# Reading a nanobody's interface with a plasmid stabilization protein

The target is a bacterial plasmid stabilization protein, and the binder is a nanobody, a single antibody domain with the binding loops CDR1, CDR2 and CDR3. The site is a largely helical surface of mixed hydrophobic and charged residues, bordered by strands and loops.

Target sequence: MNYEVELAPPAQKDLDAFRGKLLAKFETLILALSDNPRPRHSKKLSGGGSNWRIRSGAYRILYEIDEKRKTVRVYRIAHRKDVYK

Starting nanobody: EVQLVESGGGLVQPGGSLRLSCAASGRPLSGLAMAWYRQAPGKGRELVAGISIFGKTEYADSVKGRFTISRDNAKNTLYLQMNSLRPEDTAVYYCVAWEAIQDEYDPDKYEYQEYWGQGTLVTVSS

Predicted complex (target, then binder):
């Protein structure tokens, strides 16, 4: 069952900073969440809600899953050091 | 497997316009990052314009404002609209696509499959 994937404004801004192969990699990862929002290498984040993280090198893609609406909302794409700020 | 076939090249006068087309087959191009590259005689290949999976565009400084990249997912075709052409735009123009494939076992490893068309010649001359 396919999920609808959305980019929150902060994630859209995050993506604007990337180009070339790195951008293609992040977009491919995000698009794949439509088919499987909980890939084998994902982690559920603590702190409530249905917040999830996938890793890509030094970067993290942060998203939330709304099972009722069948949506995935990506809200950050950030370097590991910036995610905890 | 993706096949890319360019068309629309030819001889045009300075200041003229051309529209290049790149027909893709084998896969929907909606999941691919794509670009136009060009190679002038005696030079390396250079990026002209690119379009990301989600539609973000980029342009070489030398063509910005004159060229427009676009795609029609229903026709599975990438376009390059070239306006205000100059002799320095003379080159073979290539359609390129990339597919990033995550490794099954290592989530940090990606393999990039790169697809190139055969090219279409654009000559801008009096």

Residues are numbered sequentially along each chain, without an antibody numbering scheme. Nothing here is measured at the bench: structures and effects on binding are all computed. Each mutant is built from and compared with the parent sequence, meaning the best design up to that point.

## The helix around target E27 and T28

Binder I53, in CDR2, lies against target E27 and T28 and makes a backbone hydrogen bond to E27. What does I53F do?

Result: The mutant is a far poorer predicted binder, with no reliable placement on the target. A rigid aromatic ring may be too bulky for a position so close to the helix.

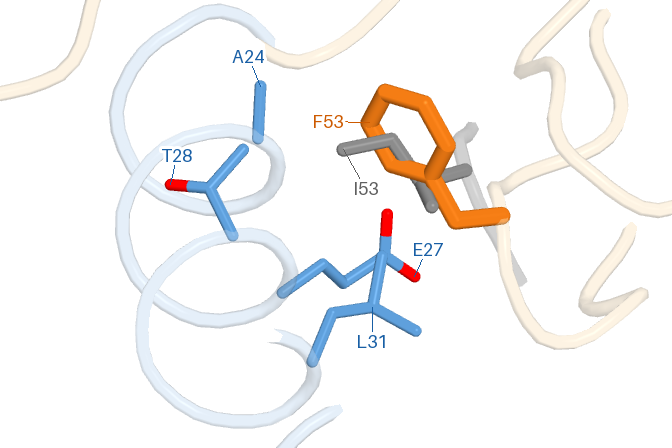
I53F is shown with the old side chain in gray, the new one in orange, and target A24, E27, T28 and L31 in blue. Dashes in these pictures mark polar contacts in a single prediction; a bond that most other predictions lack is treated as absent in the text.

Binder A100, in CDR3, touches target T28. How does A100V compare?

Result: The mutation is expected to enhance affinity and joins the parent sequence. Valine keeps target T28 and also reaches A24 and K25. Its short, branched side chain probably fills space that alanine leaves empty.

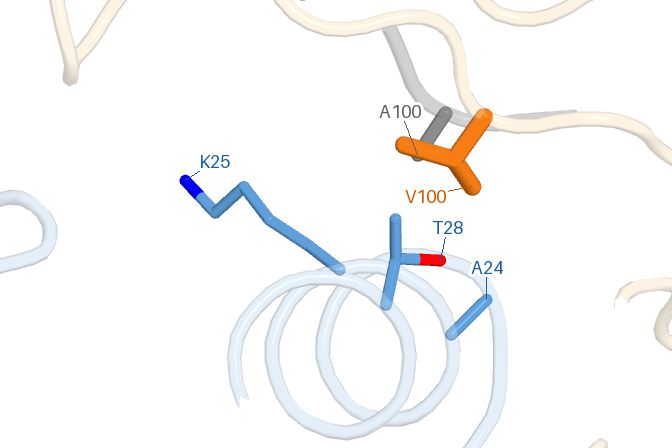
A100V is shown beside target A24, K25 and T28.

Binder F54, in CDR2, nestles among target L7, L15, E27, I30 and L31, and its backbone hydrogen-bonds to E27. What follows from F54H?

Result: Predicted affinity falls sharply, and the model finds no dependable complex. Histidine keeps a flat ring but is smaller and more polar, which likely suits this mostly hydrophobic pocket poorly.

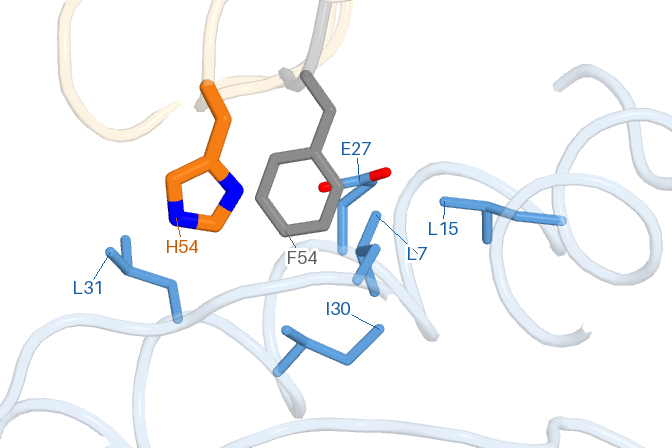
F54H appears among target L7, L15, E27, I30 and L31.

Binder F54 occupies that pocket while binder V100 rests on target A24, K25 and T28. How does F54K + V100F fare?

Result: It comes out far behind in the prediction, and its position on the target is uncertain. Lysine would put a charge among hydrophobic residues, and phenylalanine could crowd the helix, but the pair does not separate these possible costs.

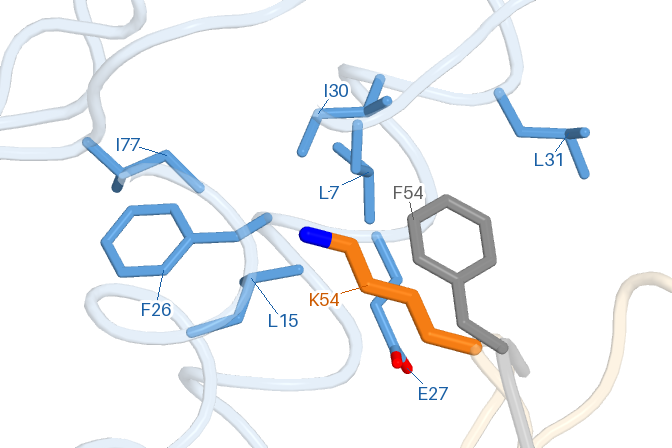
F54K is laid onto the earlier design's pose, with target L7, L15, F26, E27, I30, L31 and I77.

Binder D108, in CDR3, forms a salt bridge with target R55 and a hydrogen bond to the backbone of target G57. What if it changes along with the binder's pocket residue, in F54I + D108Y?

Result: The pair is expected to reduce affinity greatly, and no trustworthy bound arrangement emerges. Isoleucine lacks the broad ring of phenylalanine, and tyrosine lacks the charge of aspartate. Either change, or both, could be responsible.

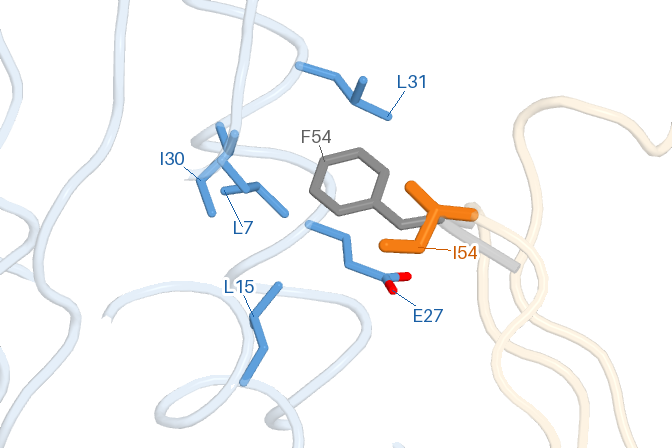
F54I is drawn with target L7, L15, E27, I30 and L31.

## The nanobody's CDR1 and CDR2

Binder G31, in CDR1, only grazes target L31, a residue that binder F54 also contacts. What is the effect of G31Y + F54L?

Result: This mutant is a poorer predicted binder. The new tyrosine leans on target L31. The leucine keeps the backbone hydrogen bond and packing against target E27 and I30, but misses L7, L15 and L31. An underfilled pocket is a plausible cause, though this mutant alone cannot establish it.

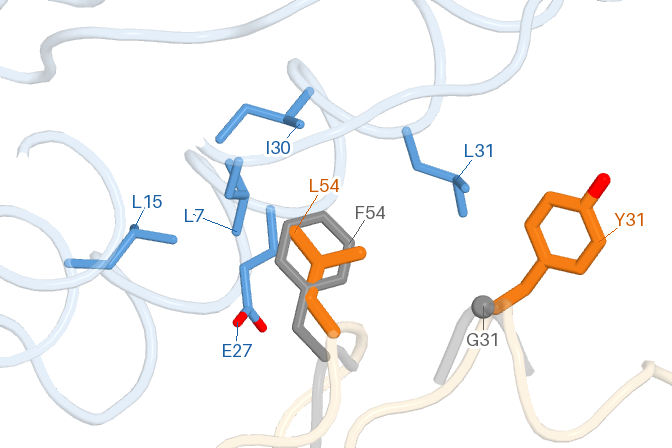
G31Y + F54L is shown near target L7, L15, E27, I30 and L31.

Binder S52, in CDR2, sits against target L23 and hydrogen-bonds to target E27. What happens with S52L?

Result: A large loss of affinity is predicted, without a clear docking geometry. Leucine has no hydroxyl for the hydrogen bond and probably needs more room than this position offers.

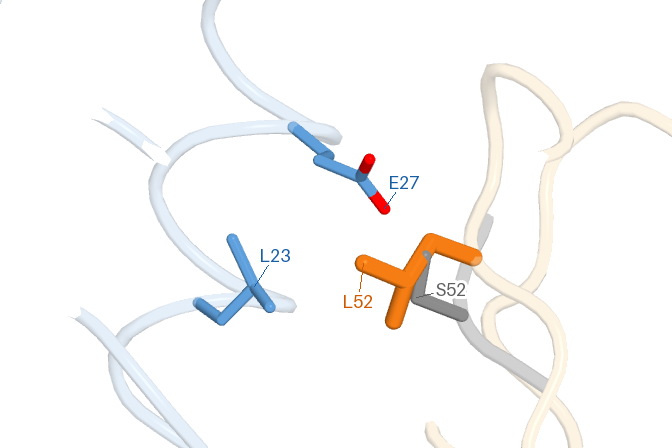
S52L appears next to target L23 and E27.

In the parent sequence, binder I53 contacts target A24, E27 and T28, with its backbone bonded to E27. How does I53K perform?

Result: It falls far behind in the prediction, and its contacts cannot be assigned reliably. A nearby glutamate does not guarantee a useful salt bridge. Taken with I53F, this suggests a preference for a compact, nonpolar side chain.

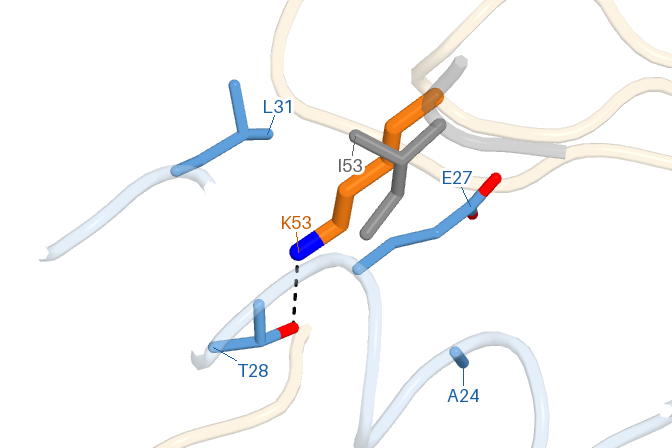
I53K is shown with target A24, E27, T28 and L31.

Binder L29, in CDR1, makes no consistent contact with the target. What does L29F change?

Result: Predicted binding stays about the same, and the parent sequence is kept. Phenylalanine finds no lasting partner either, so its extra hydrophobic surface presumably adds nothing to the interface.

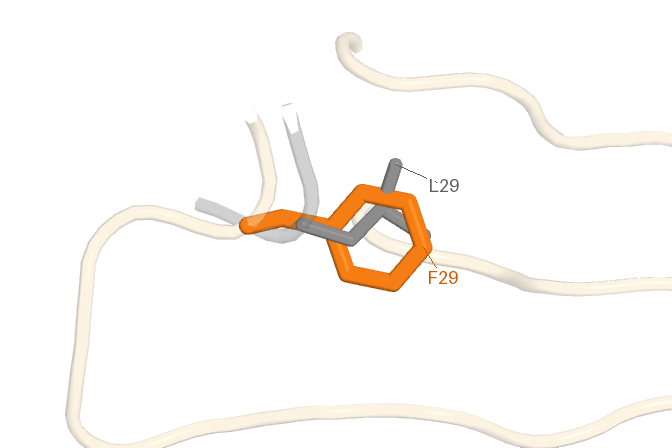
L29F is shown with no target residue close enough to draw.

## The helix around target K25 and L29

Binder Y110, in CDR3, lies across target K25 and L29, while binder I53 meets target A24, E27 and T28. Where does I53P + Y110V stand?

Result: The combination is expected to reduce affinity. Proline still touches target A24 and E27 but loses T28 and the backbone hydrogen bond, and valine retains only target K25. Proline has no backbone NH to donate, which may explain the loss, although neither mutation is tested alone.

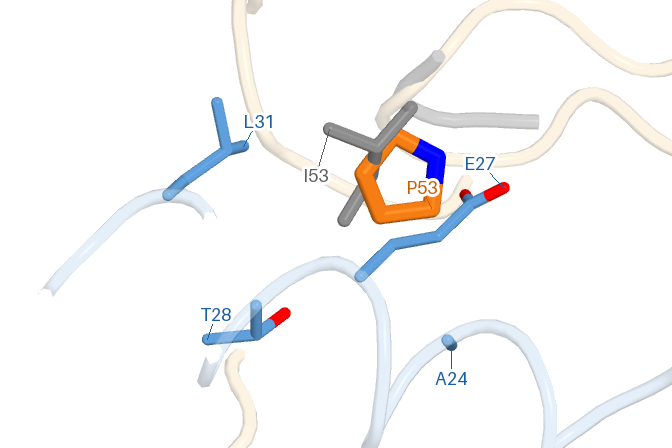
I53P is drawn beside target A24, E27, T28 and L31.

With binder I53 in place and binder Y110 still covering target K25 and L29, what does Y110A do?

Result: The mutant comes out ahead in the prediction, so the parent sequence now carries A100V + Y110A. Alanine touches only target K25, but binder Q102 and P107 gain contact with target L29, and binder E104 settles against target R40. The salt bridge between binder D108 and target R55 disappears. Removing the large ring seems to let CDR3 fit more favorably as a whole.

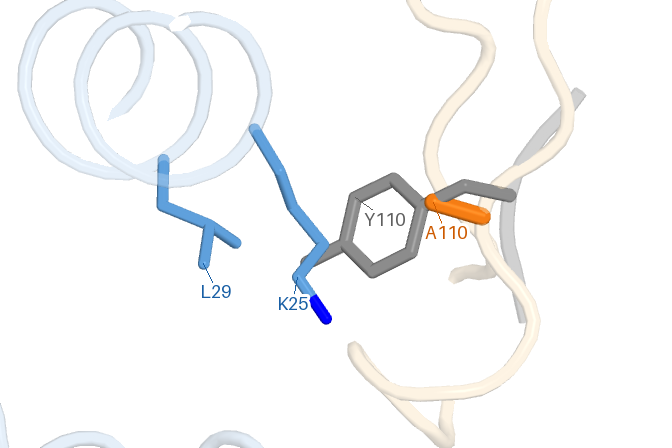
Y110A appears with target K25 and L29.

## The target's E27 patch and R40 loop

Binder S52 still contacts target L23 and hydrogen-bonds to target E27. What is predicted for S52R?

Result: This is a much poorer predicted binder. Arginine lies along target L23 and E27 and forms a salt bridge with D16, but the hydrogen bond to E27 is gone. Binder K56 trades its bond to the backbone of target D16 for packing and a salt bridge with that residue. Binder I53 loses target A24, and binder F54 loses target L15. The long side chain appears to unseat CDR2 at a cost the new charge pairs do not repay.

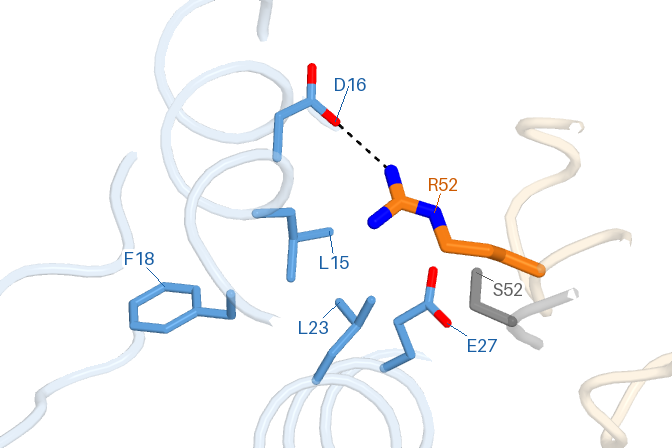
S52R is shown among target L15, D16, F18, L23 and E27.

Binder Y105, in CDR3, rests against target R40. How does Y105D compare?

Result: The two are roughly level in the prediction, and the parent sequence keeps tyrosine. Aspartate replaces the packing with a salt bridge to target R40, apparently an even exchange.

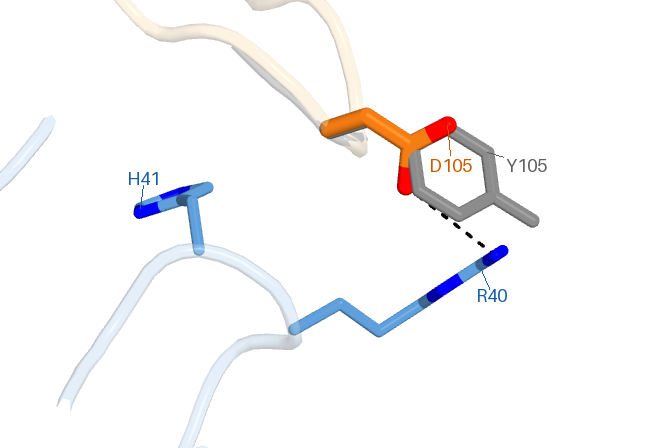
Y105D is drawn near target R40 and H41.

Binder F54 now contacts target L7, L15, E27 and I30, with its backbone bonded to E27. What does F54L do on its own?

Result: It is expected to reduce affinity. Leucine keeps only the packing and backbone bond with target E27, and binder K56 loses its hydrogen bond to the backbone of target F18. Hydrophobic character alone seems insufficient, as the pocket probably also needs the size and shape of the phenyl ring.

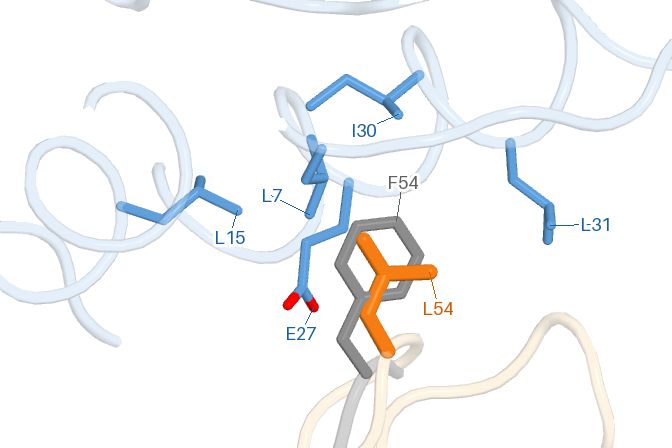
F54L appears with target L7, L15, E27, I30 and L31.

Binder E104, in CDR3, lies against target R40, forms a salt bridge with it, and makes a backbone hydrogen bond to target H41. What follows from E104P?

Result: The mutant comes out behind in the prediction. Proline only brushes target R40 and H41. Losing the charge pair and the backbone bond is the likely cost, and proline may also constrain the loop's shape.

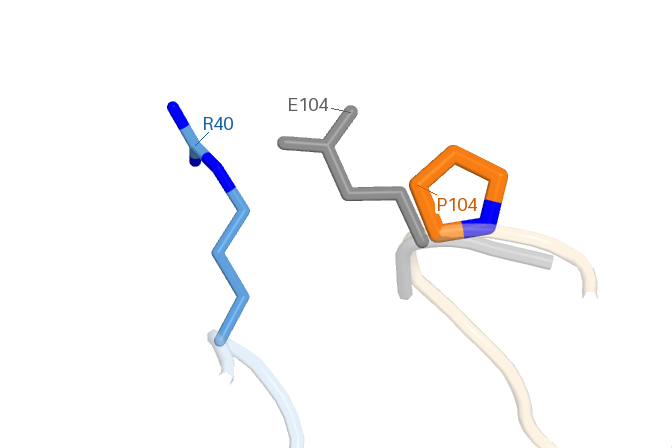
E104P is shown beside target R40.

Binder S52 hydrogen-bonds to target E27, and binder E104 pairs with target R40. How does S52N + E104H fare?

Result: Expected affinity drops steeply, and the model cannot settle on a complex. Asparagine can form hydrogen bonds but may be too large here, while histidine lacks the negative charge that complements arginine. Their separate contributions are unknown.

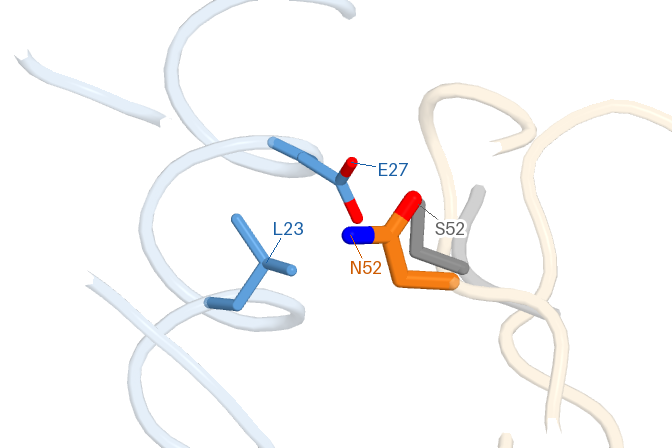
S52N is laid onto the earlier design's pose, next to target L23 and E27.

Binder S52 meets target L23 and E27, close to where binder F54 enters the hydrophobic pocket. What happens with S52R + F54N?

Result: The mutant is a far poorer predicted binder, with no convincing bound structure. S52R is already strongly unfavorable alone, and a small polar residue in the pocket probably offers no rescue.

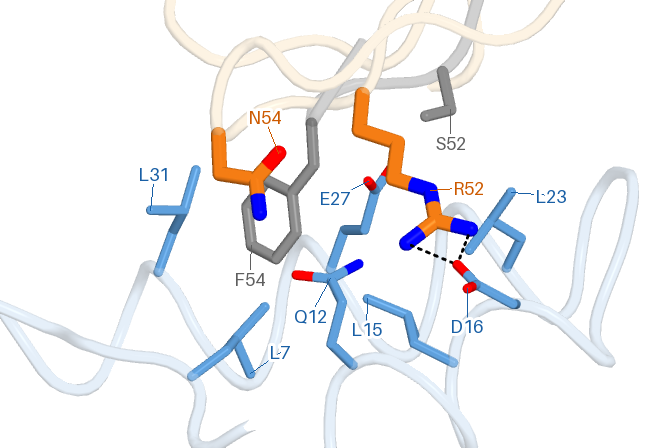
S52R + F54N is drawn with target L7, Q12, L15, D16, L23, E27 and L31.

## The helix face around target A24

Binder V100 fits against target A24, K25 and T28. What does V100L do?

Result: It is expected to reduce affinity substantially. Leucine keeps target K25 and T28 but loses A24. Binder D108 also parts from target S56, and binder A110 from target K25. With valine ahead of both alanine and leucine, this space seems to accept a narrow range of sizes, beyond which CDR3 is pushed out of place.

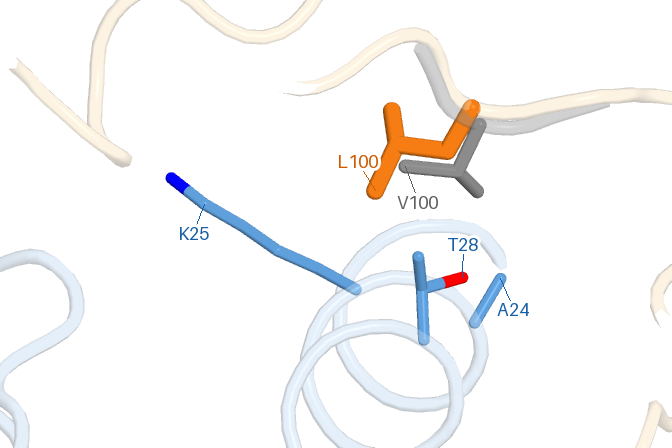
V100L appears beside target A24, K25 and T28.

Binder A33, in CDR1, scarcely reaches target A24, and binder Q102, in CDR3, contacts target T28 and L29. How does A33L + Q102L compare?

Result: This is a better predicted binder, and both mutations enter the parent sequence. Binder L33 covers target G20, K21 and A24, while binder L102 keeps target T28 and L29. Contacts also appear between binder K56 and target L23, binder W98 and target K21, and binder P107 and target S56. Broader nonpolar packing is a likely reason, but neither mutation can be credited separately.

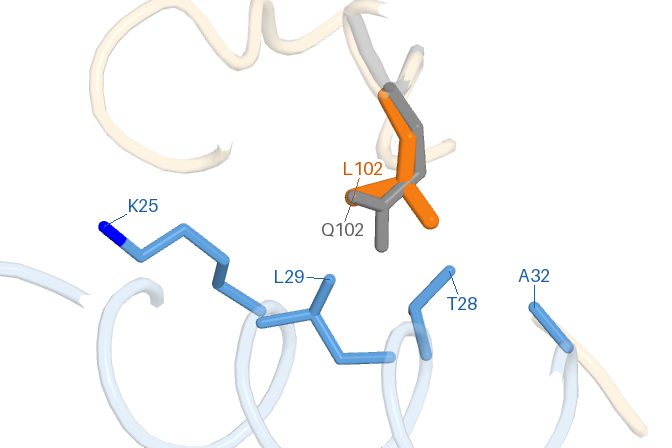
Q102L is shown with target K25, T28, L29 and A32.

## The whole interface

The best design in the series carries A33L + A100V + Q102L + Y110A. It is a far better predicted binder than the starting nanobody, and its interface is modelled with confidence.

Its sequence: EVQLVESGGGLVQPGGSLRLSCAASGRPLSGLLMAWYRQAPGKGRELVAGISIFGKTEYADSVKGRFTISRDNAKNTLYLQMNSLRPEDTAVYYCVAWEVILDEYDPDKAEYQEYWGQGTLVTVSS

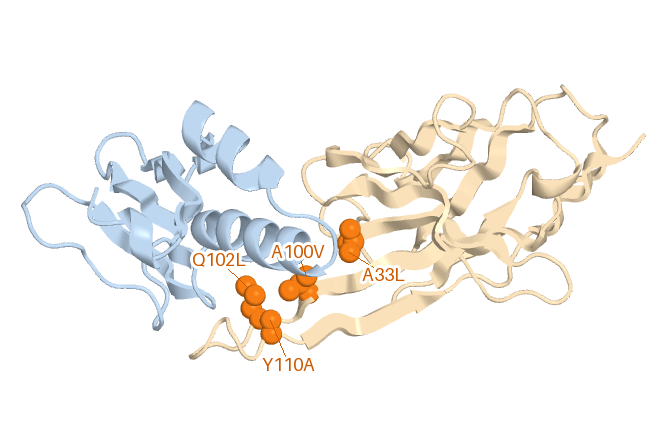
The final complex is shown with the target in pale blue, the binder in pale orange, and side chains that differ from the start as orange spheres.

## What this target wants from a binder

The predictions favor a closely fitted CDR2 around target E27. That means a small hydrogen-bonding serine at binder position 52, a compact hydrophobic isoleucine at 53, and phenylalanine at 54 to fill the pocket lined by target L7, L15, I30 and L31. Alongside them, binder K56 bonds to the target backbone and binder E58 pairs with target R19, though neither is varied here.

Along the helix, the predictions favor nonpolar side chains sized to the available space: valine at binder position 100, alanine rather than tyrosine at 110, and leucines at 33 and 102, which are supported only as a pair. Facing target R40, glutamate is preferred to proline at binder position 104, while 105 accepts tyrosine or aspartate.

The changes predicted to be worth avoiding are larger residues at binder position 52, an aromatic ring or lysine at 53, smaller or polar residues at 54, and side chains longer than valine at 100. Proline is a risk wherever the backbone makes a hydrogen bond to the target. In these models, a new salt bridge or extra hydrophobic bulk does not make up for disturbing the fit of the surrounding loop.